Interviewer: The target is the ferrous iron transporter FeoA-like domain-containing protein from Bacillota: MPKKLTEIPVECPCFVQEVRGEGYLRLFDLGFFRDSRVLPLYECAGGGTRVYRVKDTLIALRDADAARIFVEEGM

The starting antibody Fv, with heavy and light chains each numbered sequentially, is: VH: QVQLVQSGAEVKKPGASVKVSCKAFGYTFTKSFIHWVRQAPGQGLEWVGWIALRSGRTNYAQKFQGRVTMTRDTSISTAYMELSRLRSDDTAVYYCARQDLLTDYLDIWGQGTMVTVSS VL: DIQMTQSPSSVSASVGDRVTIACRASESVNDDVNWYQQRPGKAPQLLIYAASNLQSGVPSRFSGSGSGTDFTLTINSLQPEDFATYYCQQQYRWLLTFGGGTKLEIK

Here is the predicted structure of the unmutated complex.
């Protein structure tokens, strides 16, 4: 059962199943399309935002945006 | 200098277990994955699995599910692979290899540990 | 599991020759393919990552190409130190498999 990207602990690998909700095209442009490999790296200062590695790019997402990305853990 | 140093060769009987260690030097251990890859004599490379070193999360090749356990001790920068219920076809050199969290490749390899399973 | 099929399994060639080694994935792996060189008695060493990028310190006579299912490693002017076994490897969806290897032998 897919989890929200926000539910994945830092340094735990996952890959994108789908993106839901309004504004999904921006997330696709950032690299969050089906089967993209994603690695949460760390939480930004102040909370509510995490940095993710998507291919060779680092992307900061607010938790509200990351919660619309549904993933499967890399197990 | 960045390197991975593995424990010495092992000789085991069928049915036993083996635990191979892999100690990291010269980099931040927890900002990486360790992969285990084996190579039977005269054969190709076979991926066994990986361990994420900060969380301890593991992912094993289906062939090894139920027989392999990967662990680590972050206080001594050491990863371990234990393979149980050994068979003669587990005879191989076992390598550990590093994947930095920022890359998608295995850039540093240990020297290998020969495990021989003989009756 | 995604299978990686390498061809040929072995090749004989002379110093100065151009050699191409192929690797085919059983399903699309995008560009998530790496190439390793293994000299006899040694651990593998990374040559190419993400299908076409040379690792630091690797001579420019090595090149990689491909995406999807078909990938190649090319060595443009073989040197004596290039006689080794070469492996492709995919890591699509965080699972890894290696090709069967291609042994490059001196003719």
């Amino acid at each position: 059962m897919p989890k929200k990207l926000t539910e994945i602990p830092v340094e735990c690998p996952c890959f994108v199943q789908e993106v839901r909700g309004e504004g999904y095209l921006r997330l696709f442009d950032l690299g969050f399309f089906r089967d993209s490999r994603v690695l949460p790296l760390y939480e930004c200062a102040g909370g509510g935002t995490r940095v993710y590695r998507v291919k060779d790019t680092l992307i900061a997402l607010r938790d509200a945006d990351a919660a619309r990305i549904f993933v499967e853990e890399g197990m | 200098q960045v390197q991975l140093v593995q424990s010495g060769a092992e000789v085991k009987k069928p049915g036993a277990s083996v635990k191979v260690s892999c100690k990291a030097f010269g980099y931040t251990f927890t900002k990486s994955f360790i992969h285990w890859v084996r190579q039977a004599p005269g054969q190709g490379l076979e991926w066994v699995g990986w361990i994420a070193l900060r969380s301890g999360r593991t992912n094993y090749a289906q062939k090894f599910q139920g027989r392999v356990t990967m662990t680590r001790d972050t206080s001594i920068s050491t990863a371990y692979m234990e393979l149980s219920r050994l068979r003669s076809d587990d005879t191989a050199v076992y390598y550990c290899a590093r994947q930095d969290l920022l890359t998608d490749y295995l850039d540093i390899w240990g020297q290998g540990t020969m495990v021989t399973v003989s009756s | 599991d995604i299978q990686m099929t390498q061809s040929p399994s072995s090749v004989s060639a002379s110093v100065g020759d151009r050699v191409t080694i192929a690797c085919r994935a059983s399903e699309s792996v995008n560009d998530d393919v790496n190439w390793y060189q293994q000299r006899p008695g040694k651990a593998p060493q990374l040559l190419i990552y993400a299908a076409s990028n040379l690792q630091s310190g690797v001579p420019s006579r090595f090149s990689g190409s491909g995406s999807g299912t078909d990938f190649t490693l090319t060595i443009n002017s073989l040197q004596p130190e290039d006689f080794a076994t070469y492996y492709c490897q995919q890591q699509y969806r965080w699972l890894l498999t290696f090709g069967g290897g291609t042994k490059l032998e001196i003719k």

Designer: All structures and binding effects here are computed predictions, not measurements.

Interviewer: Heavy Thr103 hydrogen-bonds through its backbone to target Arg53. Light Trp94 lies against target Pro13, Arg37, Leu39 and Gly74 and hydrogen-bonds to the Cys14 backbone. Would heavy T103Q/light W94T be a step backward?

Designer: No, the prediction is more like standing still. Heavy Gln103 keeps the backbone bond, which probably needs no particular side chain. Light Thr94 covers only target Pro13 and Gly74, but a hydrogen bond to the Gly74 backbone may compensate. The starting design stays.

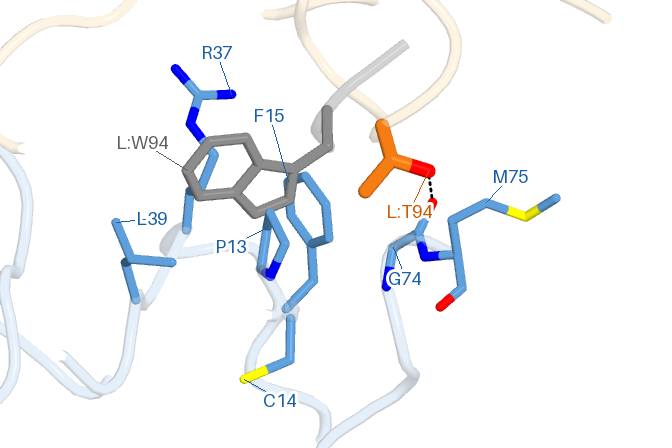
Light W94T, with the old side chain gray, the new one orange, and target residues including Pro13, Cys14 and Gly74 blue. The close-ups each come from a single predicted structure, whose polar contacts are dashed; a bond that most other predictions lack is treated as absent in the text.

Interviewer: Heavy Arg57 rests on target Cys12. If heavy R57A were built, would it beat the best design so far?

Designer: Probably not; they are predicted to be even, so it is set aside. Alanine hardly reaches Cys12, but heavy Arg54 gains a salt bridge to target Glu11 and light Leu95 meets target Met75, perhaps offsetting the loss.

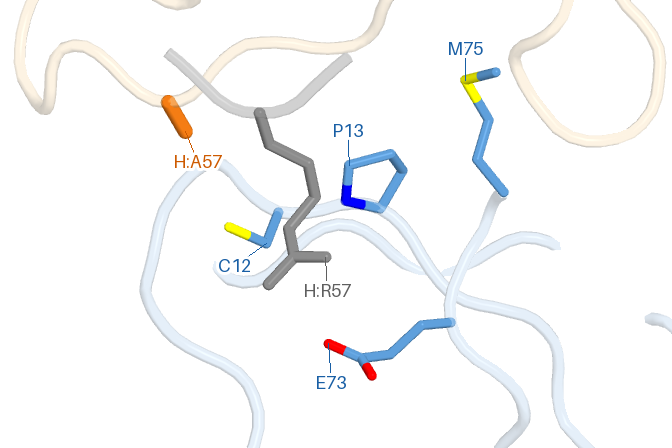
Heavy R57A beside target Cys12, Pro13 and Met75.

Interviewer: Heavy Thr58 only grazes target Met75. Say whether heavy T58N raises binding.

Designer: It doesn't; predicted binding is flat, and threonine stays. Asparagine makes no lasting target contact, so this position seems peripheral.

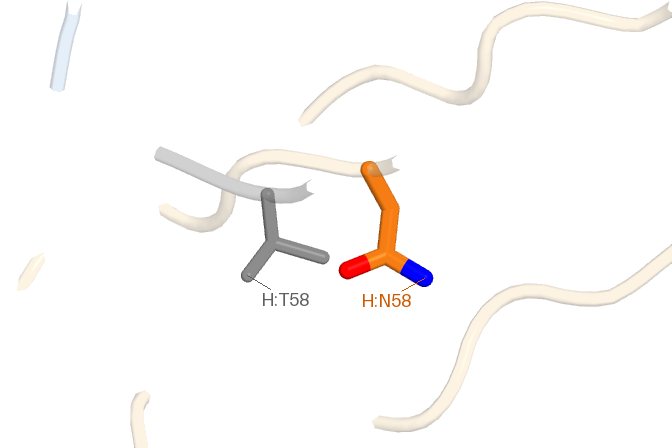
Heavy T58N, with no target residue near enough to draw.

Interviewer: Heavy Asn59 touches target Met75, and light Trp94 covers the patch around target Pro13. Could heavy N59Q/light W94Y weaken the interaction?

Designer: Unlikely; it is expected to stay similar. The glutamine leaves Met75, and the tyrosine retains only Pro13. The contacts don't explain why those losses cost so little. Neither mutation is kept.

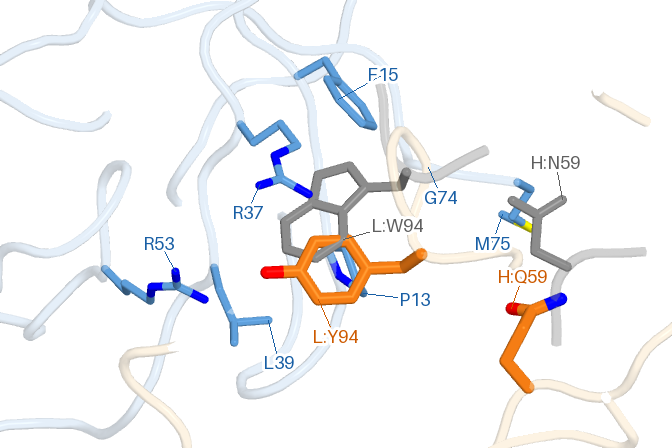
Heavy N59Q/light W94Y near target Pro13, Leu39 and Met75.

Interviewer: Heavy Asn59 is still against target Met75, then. What is your best estimate: does heavy N59R strengthen, weaken or preserve binding?

Designer: Preserves it, by this prediction, so asparagine stays. Arginine also touches Met75. Heavy Arg54 gains a salt bridge to target Glu11 while light Gln91 loses its backbone bond to target Arg37, possibly an even trade.

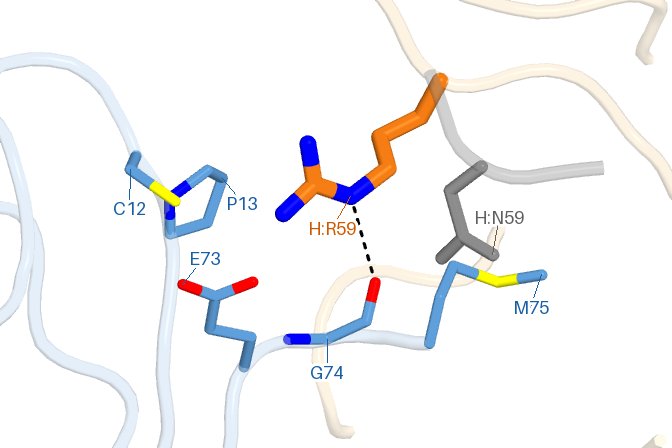
Heavy N59R near target Glu73, Gly74 and Met75.

Interviewer: Heavy Ala52 just brushes target Glu11. Explain what heavy A52G does to binding.

Designer: It enhances predicted binding and gives the best design so far. Glycine itself hardly touches target Glu11, but heavy Phe33 now rests against that glutamate, and the heavy Leu53 backbone hydrogen-bonds to it. Removing the methyl group may let the CDR-H2 loop settle around it.

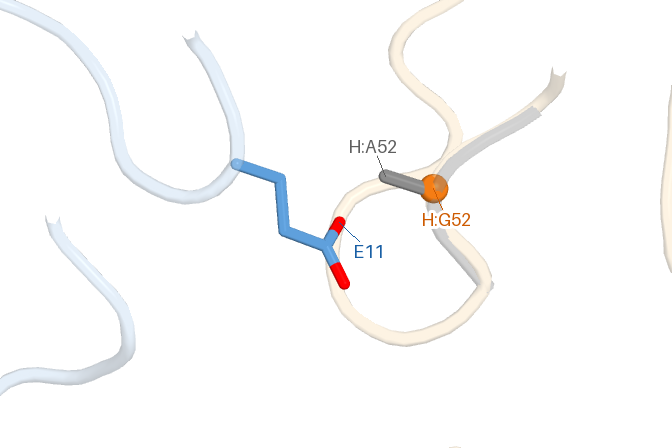
Heavy A52G beside target Glu11, with the old binder laid onto the new pose.

Interviewer: In that design, heavy Ser55 hydrogen-bonds to target Glu11 through backbone and side chain, and heavy Arg57 touches target Pro9 and Cys12. Would heavy S55T/R57I be a step backward?

Designer: No, a predicted step forward, and both mutations are kept. Threonine preserves the bonds and adds packing against target Val10 and Glu11, while isoleucine meets target Glu11, Cys12 and Met75. Branched side chains may fit this loop more snugly, though the trial cannot divide the credit.

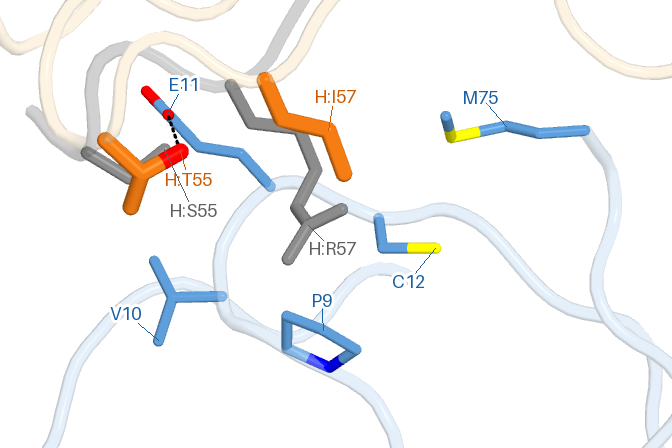
Heavy S55T/R57I against target Val10, Glu11, Cys12 and Met75.

Interviewer: Heavy Phe33 sits against target Glu11 and Leu39. Assuming heavy F33Y were built, would it beat the best design so far?

Designer: Probably not; they come out even in the prediction, so phenylalanine stays. Tyrosine hydrogen-bonds to the Glu11 backbone but leaves Leu39, and heavy Thr55 loses target Val10. The new bond may merely replace the lost packing.

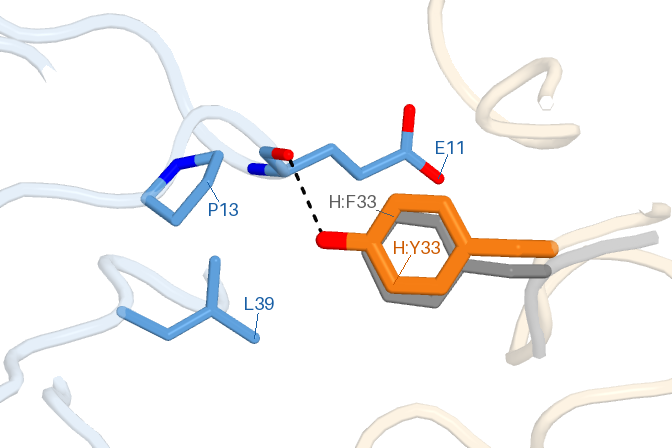
Heavy F33Y near target Glu11, Pro13 and Leu39.

Interviewer: Heavy Asp104 forms salt bridges with target Arg37 and Arg53, while light Trp94 now touches target Pro13, Phe15 and Arg37. Say whether heavy D104L/light W94L raises binding.

Designer: It doesn't; it lowers predicted binding sharply, and the pair is dropped. Heavy Leu104 touches Arg53 but cannot form salt bridges, and light Leu94 keeps only Pro13. Heavy Thr103 also loses its bond to target Arg53, and heavy Ile57 leaves target Met75. Since earlier trials tolerate replacing the tryptophan, the lost charge is the likelier cause, though it is not isolated.

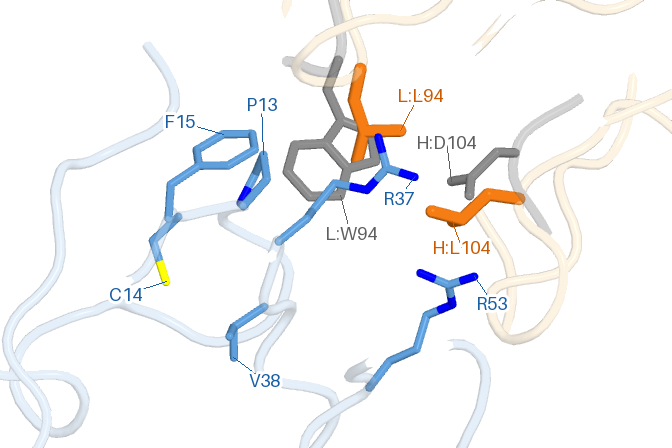
Heavy D104L/light W94L near target Pro13, Phe15, Arg37 and Arg53.

Interviewer: Heavy Leu101 leans on target Leu41, and its backbone bonds to target Arg53. Could heavy L101T weaken the interaction?

Designer: Unlikely; it is predicted to strengthen it, and joins the best design so far. Threonine gives up Leu41 but keeps the backbone bond, while heavy Arg54 gains packing against target Glu11 and Tyr42. A smaller side chain may let the neighbouring loop seat better.

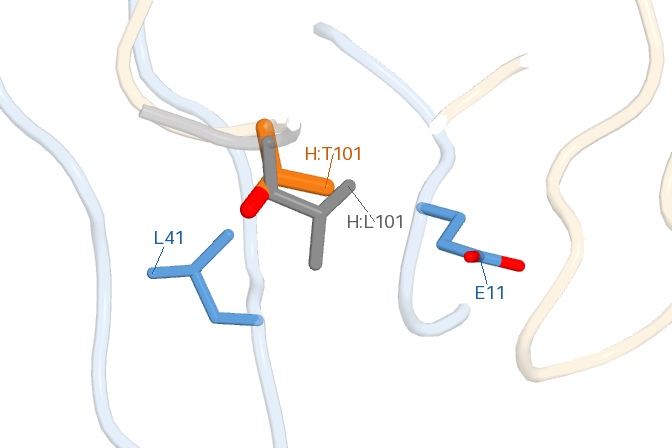
Heavy L101T near target Glu11 and Leu41.

Interviewer: Besides touching target Glu11 and Tyr42, heavy Arg54 bonds to that glutamate through its backbone. By your estimate, does heavy R54P strengthen, weaken or preserve binding?

Designer: Weakens it greatly, by this prediction, so arginine stays. Proline still touches Glu11, but its backbone bond and that of heavy Leu53 are gone, as are the Tyr42 contact and heavy Thr55's contact with target Val10. Proline has no amide hydrogen to donate and restricts the backbone, which probably disrupts the loop's grip.

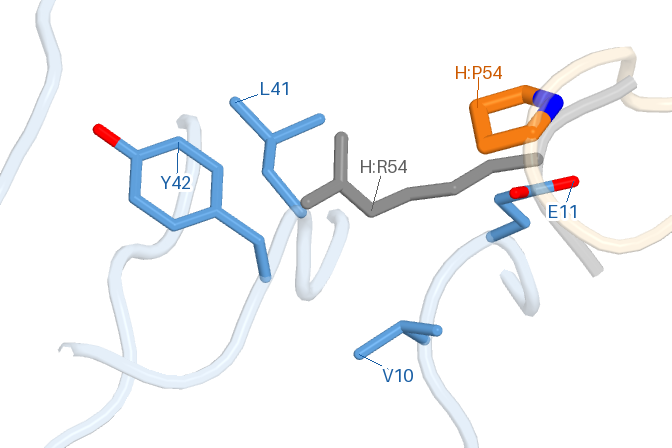
Heavy R54P near target Val10, Glu11 and Tyr42.

Interviewer: So heavy Arg54 remains on target Glu11 and Tyr42, with heavy Ile57 also against Glu11. Explain what heavy R54K/I57K does.

Designer: It impairs modelled binding and is not kept. Heavy Lys54 retains the backbone bond and touches target Val10 and Glu11, but loses Tyr42. Heavy Lys57 shifts to target Cys12. Losing either the tyrosine contact or isoleucine's compact packing could be responsible.

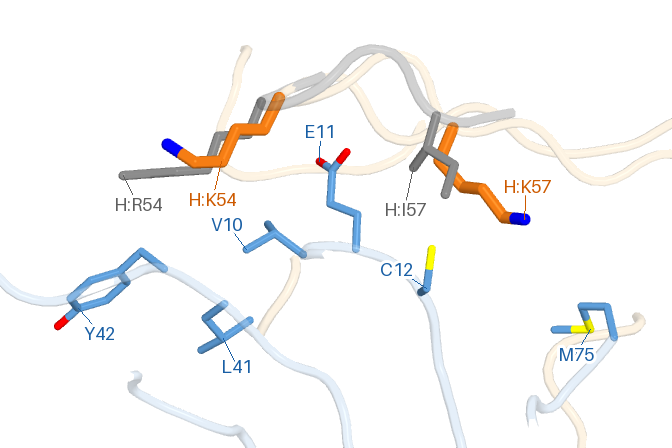
Heavy R54K/I57K near target Val10, Glu11, Cys12 and Tyr42.

Interviewer: Heavy Gly56 scarcely reaches target Glu11, and light Tyr92 lies against target Phe15 and Arg37. Would heavy G56K/light Y92W be a step backward?

Designer: Yes, predicted binding worsens severely, so neither is kept. The contacts don't explain it: lysine still only skims Glu11, while tryptophan keeps both partners and adds a backbone bond to Arg37. The heavy loop may need glycine's flexibility, or tryptophan may be too bulky.

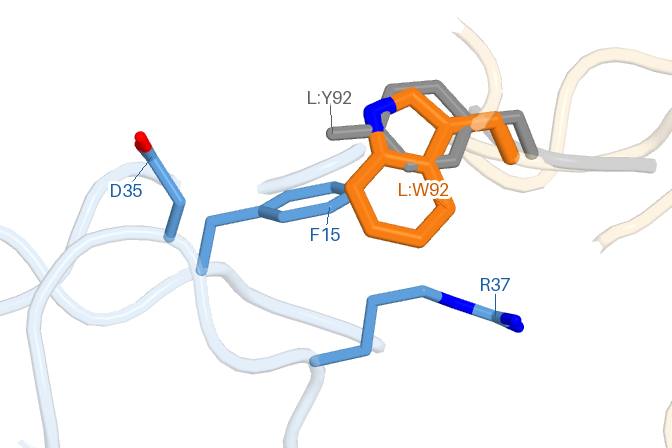
Light Y92W near target Phe15, Asp35 and Arg37.

Interviewer: The backbones of heavy Leu53 and Thr101 bond to target Glu11 and Arg53, respectively. If heavy L53K/T101R were built, would it beat the best design so far?

Designer: Probably not; it is predicted to fall far short, and is discarded. Both bonds survive, and the new arginine reaches target Leu41 and Tyr42, but light Tyr92 loses target Phe15. Bulk and positive charge near target Arg53 may be unfavorable, although the lysine could also contribute.

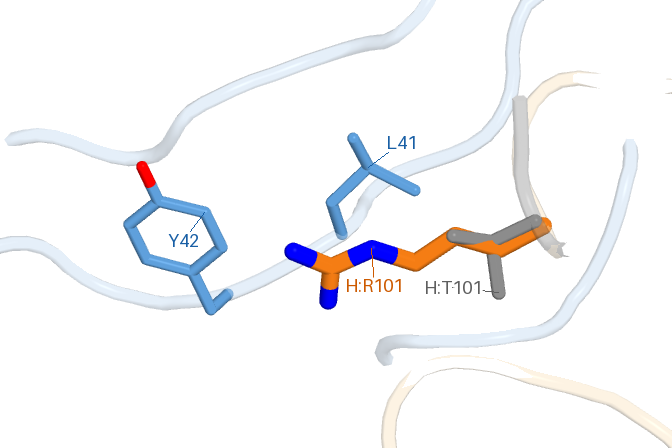
Heavy T101R beside target Leu41 and Tyr42.

Interviewer: Light Leu95 has no consistent contact with the target. Say whether light L95N raises binding.

Designer: It does in the prediction, and it is kept. The asparagine and light Arg93 both come to rest on target Met75, while heavy Ile57 gains target Pro9. A smaller, polar residue may help CDR-L3 accommodate the end of the target chain.

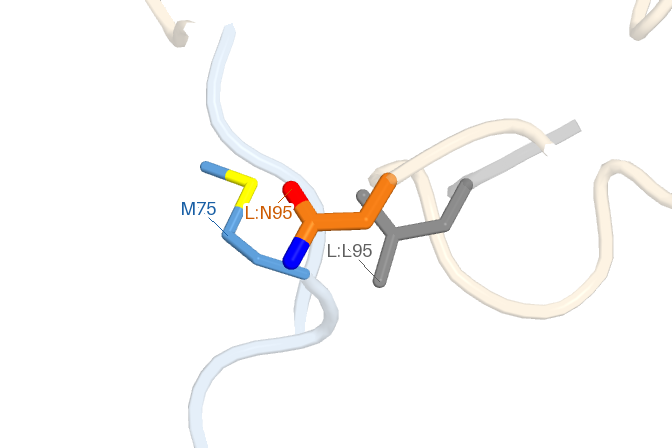
Light L95N beside target Met75.

Interviewer: Which design is best overall?

Designer: The one carrying heavy A52G/S55T/R57I/L101T and light L95N. It is predicted to bind far better than the start, with a confidently modelled interface. Its sequence is: VH: QVQLVQSGAEVKKPGASVKVSCKAFGYTFTKSFIHWVRQAPGQGLEWVGWIGLRTGITNYAQKFQGRVTMTRDTSISTAYMELSRLRSDDTAVYYCARQDTLTDYLDIWGQGTMVTVSS VL: DIQMTQSPSSVSASVGDRVTIACRASESVNDDVNWYQQRPGKAPQLLIYAASNLQSGVPSRFSGSGSGTDFTLTINSLQPEDFATYYCQQQYRWNLTFGGGTKLEIK

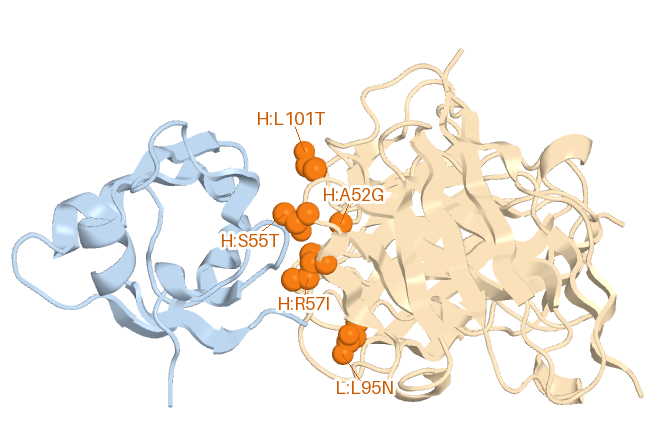
The final complex, with the target pale blue, the binder pale orange, and side chains that differ from the start as orange spheres.

Interviewer: What does this target want from a binder?

Designer: The predictions favor two polar anchors. One is target Glu11, held by the backbone of heavy residues 53 to 55 and the Thr55 hydroxyl. That heavy loop does best with glycine at 52, arginine at 54 reaching target Tyr42, and the branched pair Thr55 and Ile57.

The other is target Arg37 and Arg53. Acidic heavy Asp104 pairs with both and light Asp32 with Arg37, supported by backbone bonds from CDR-H3 and CDR-L3. Small polar side chains are favored at heavy 101 and light 95, while heavy 58, 59 and 103 and light 94 appear more tolerant.

The predictions argue against proline at heavy 54. Less certainly, because those mutations come in pairs, they also disfavor removing the charge at heavy 104, enlarging light Tyr92, adding lysines to CDR-H2, or placing arginine at heavy 101.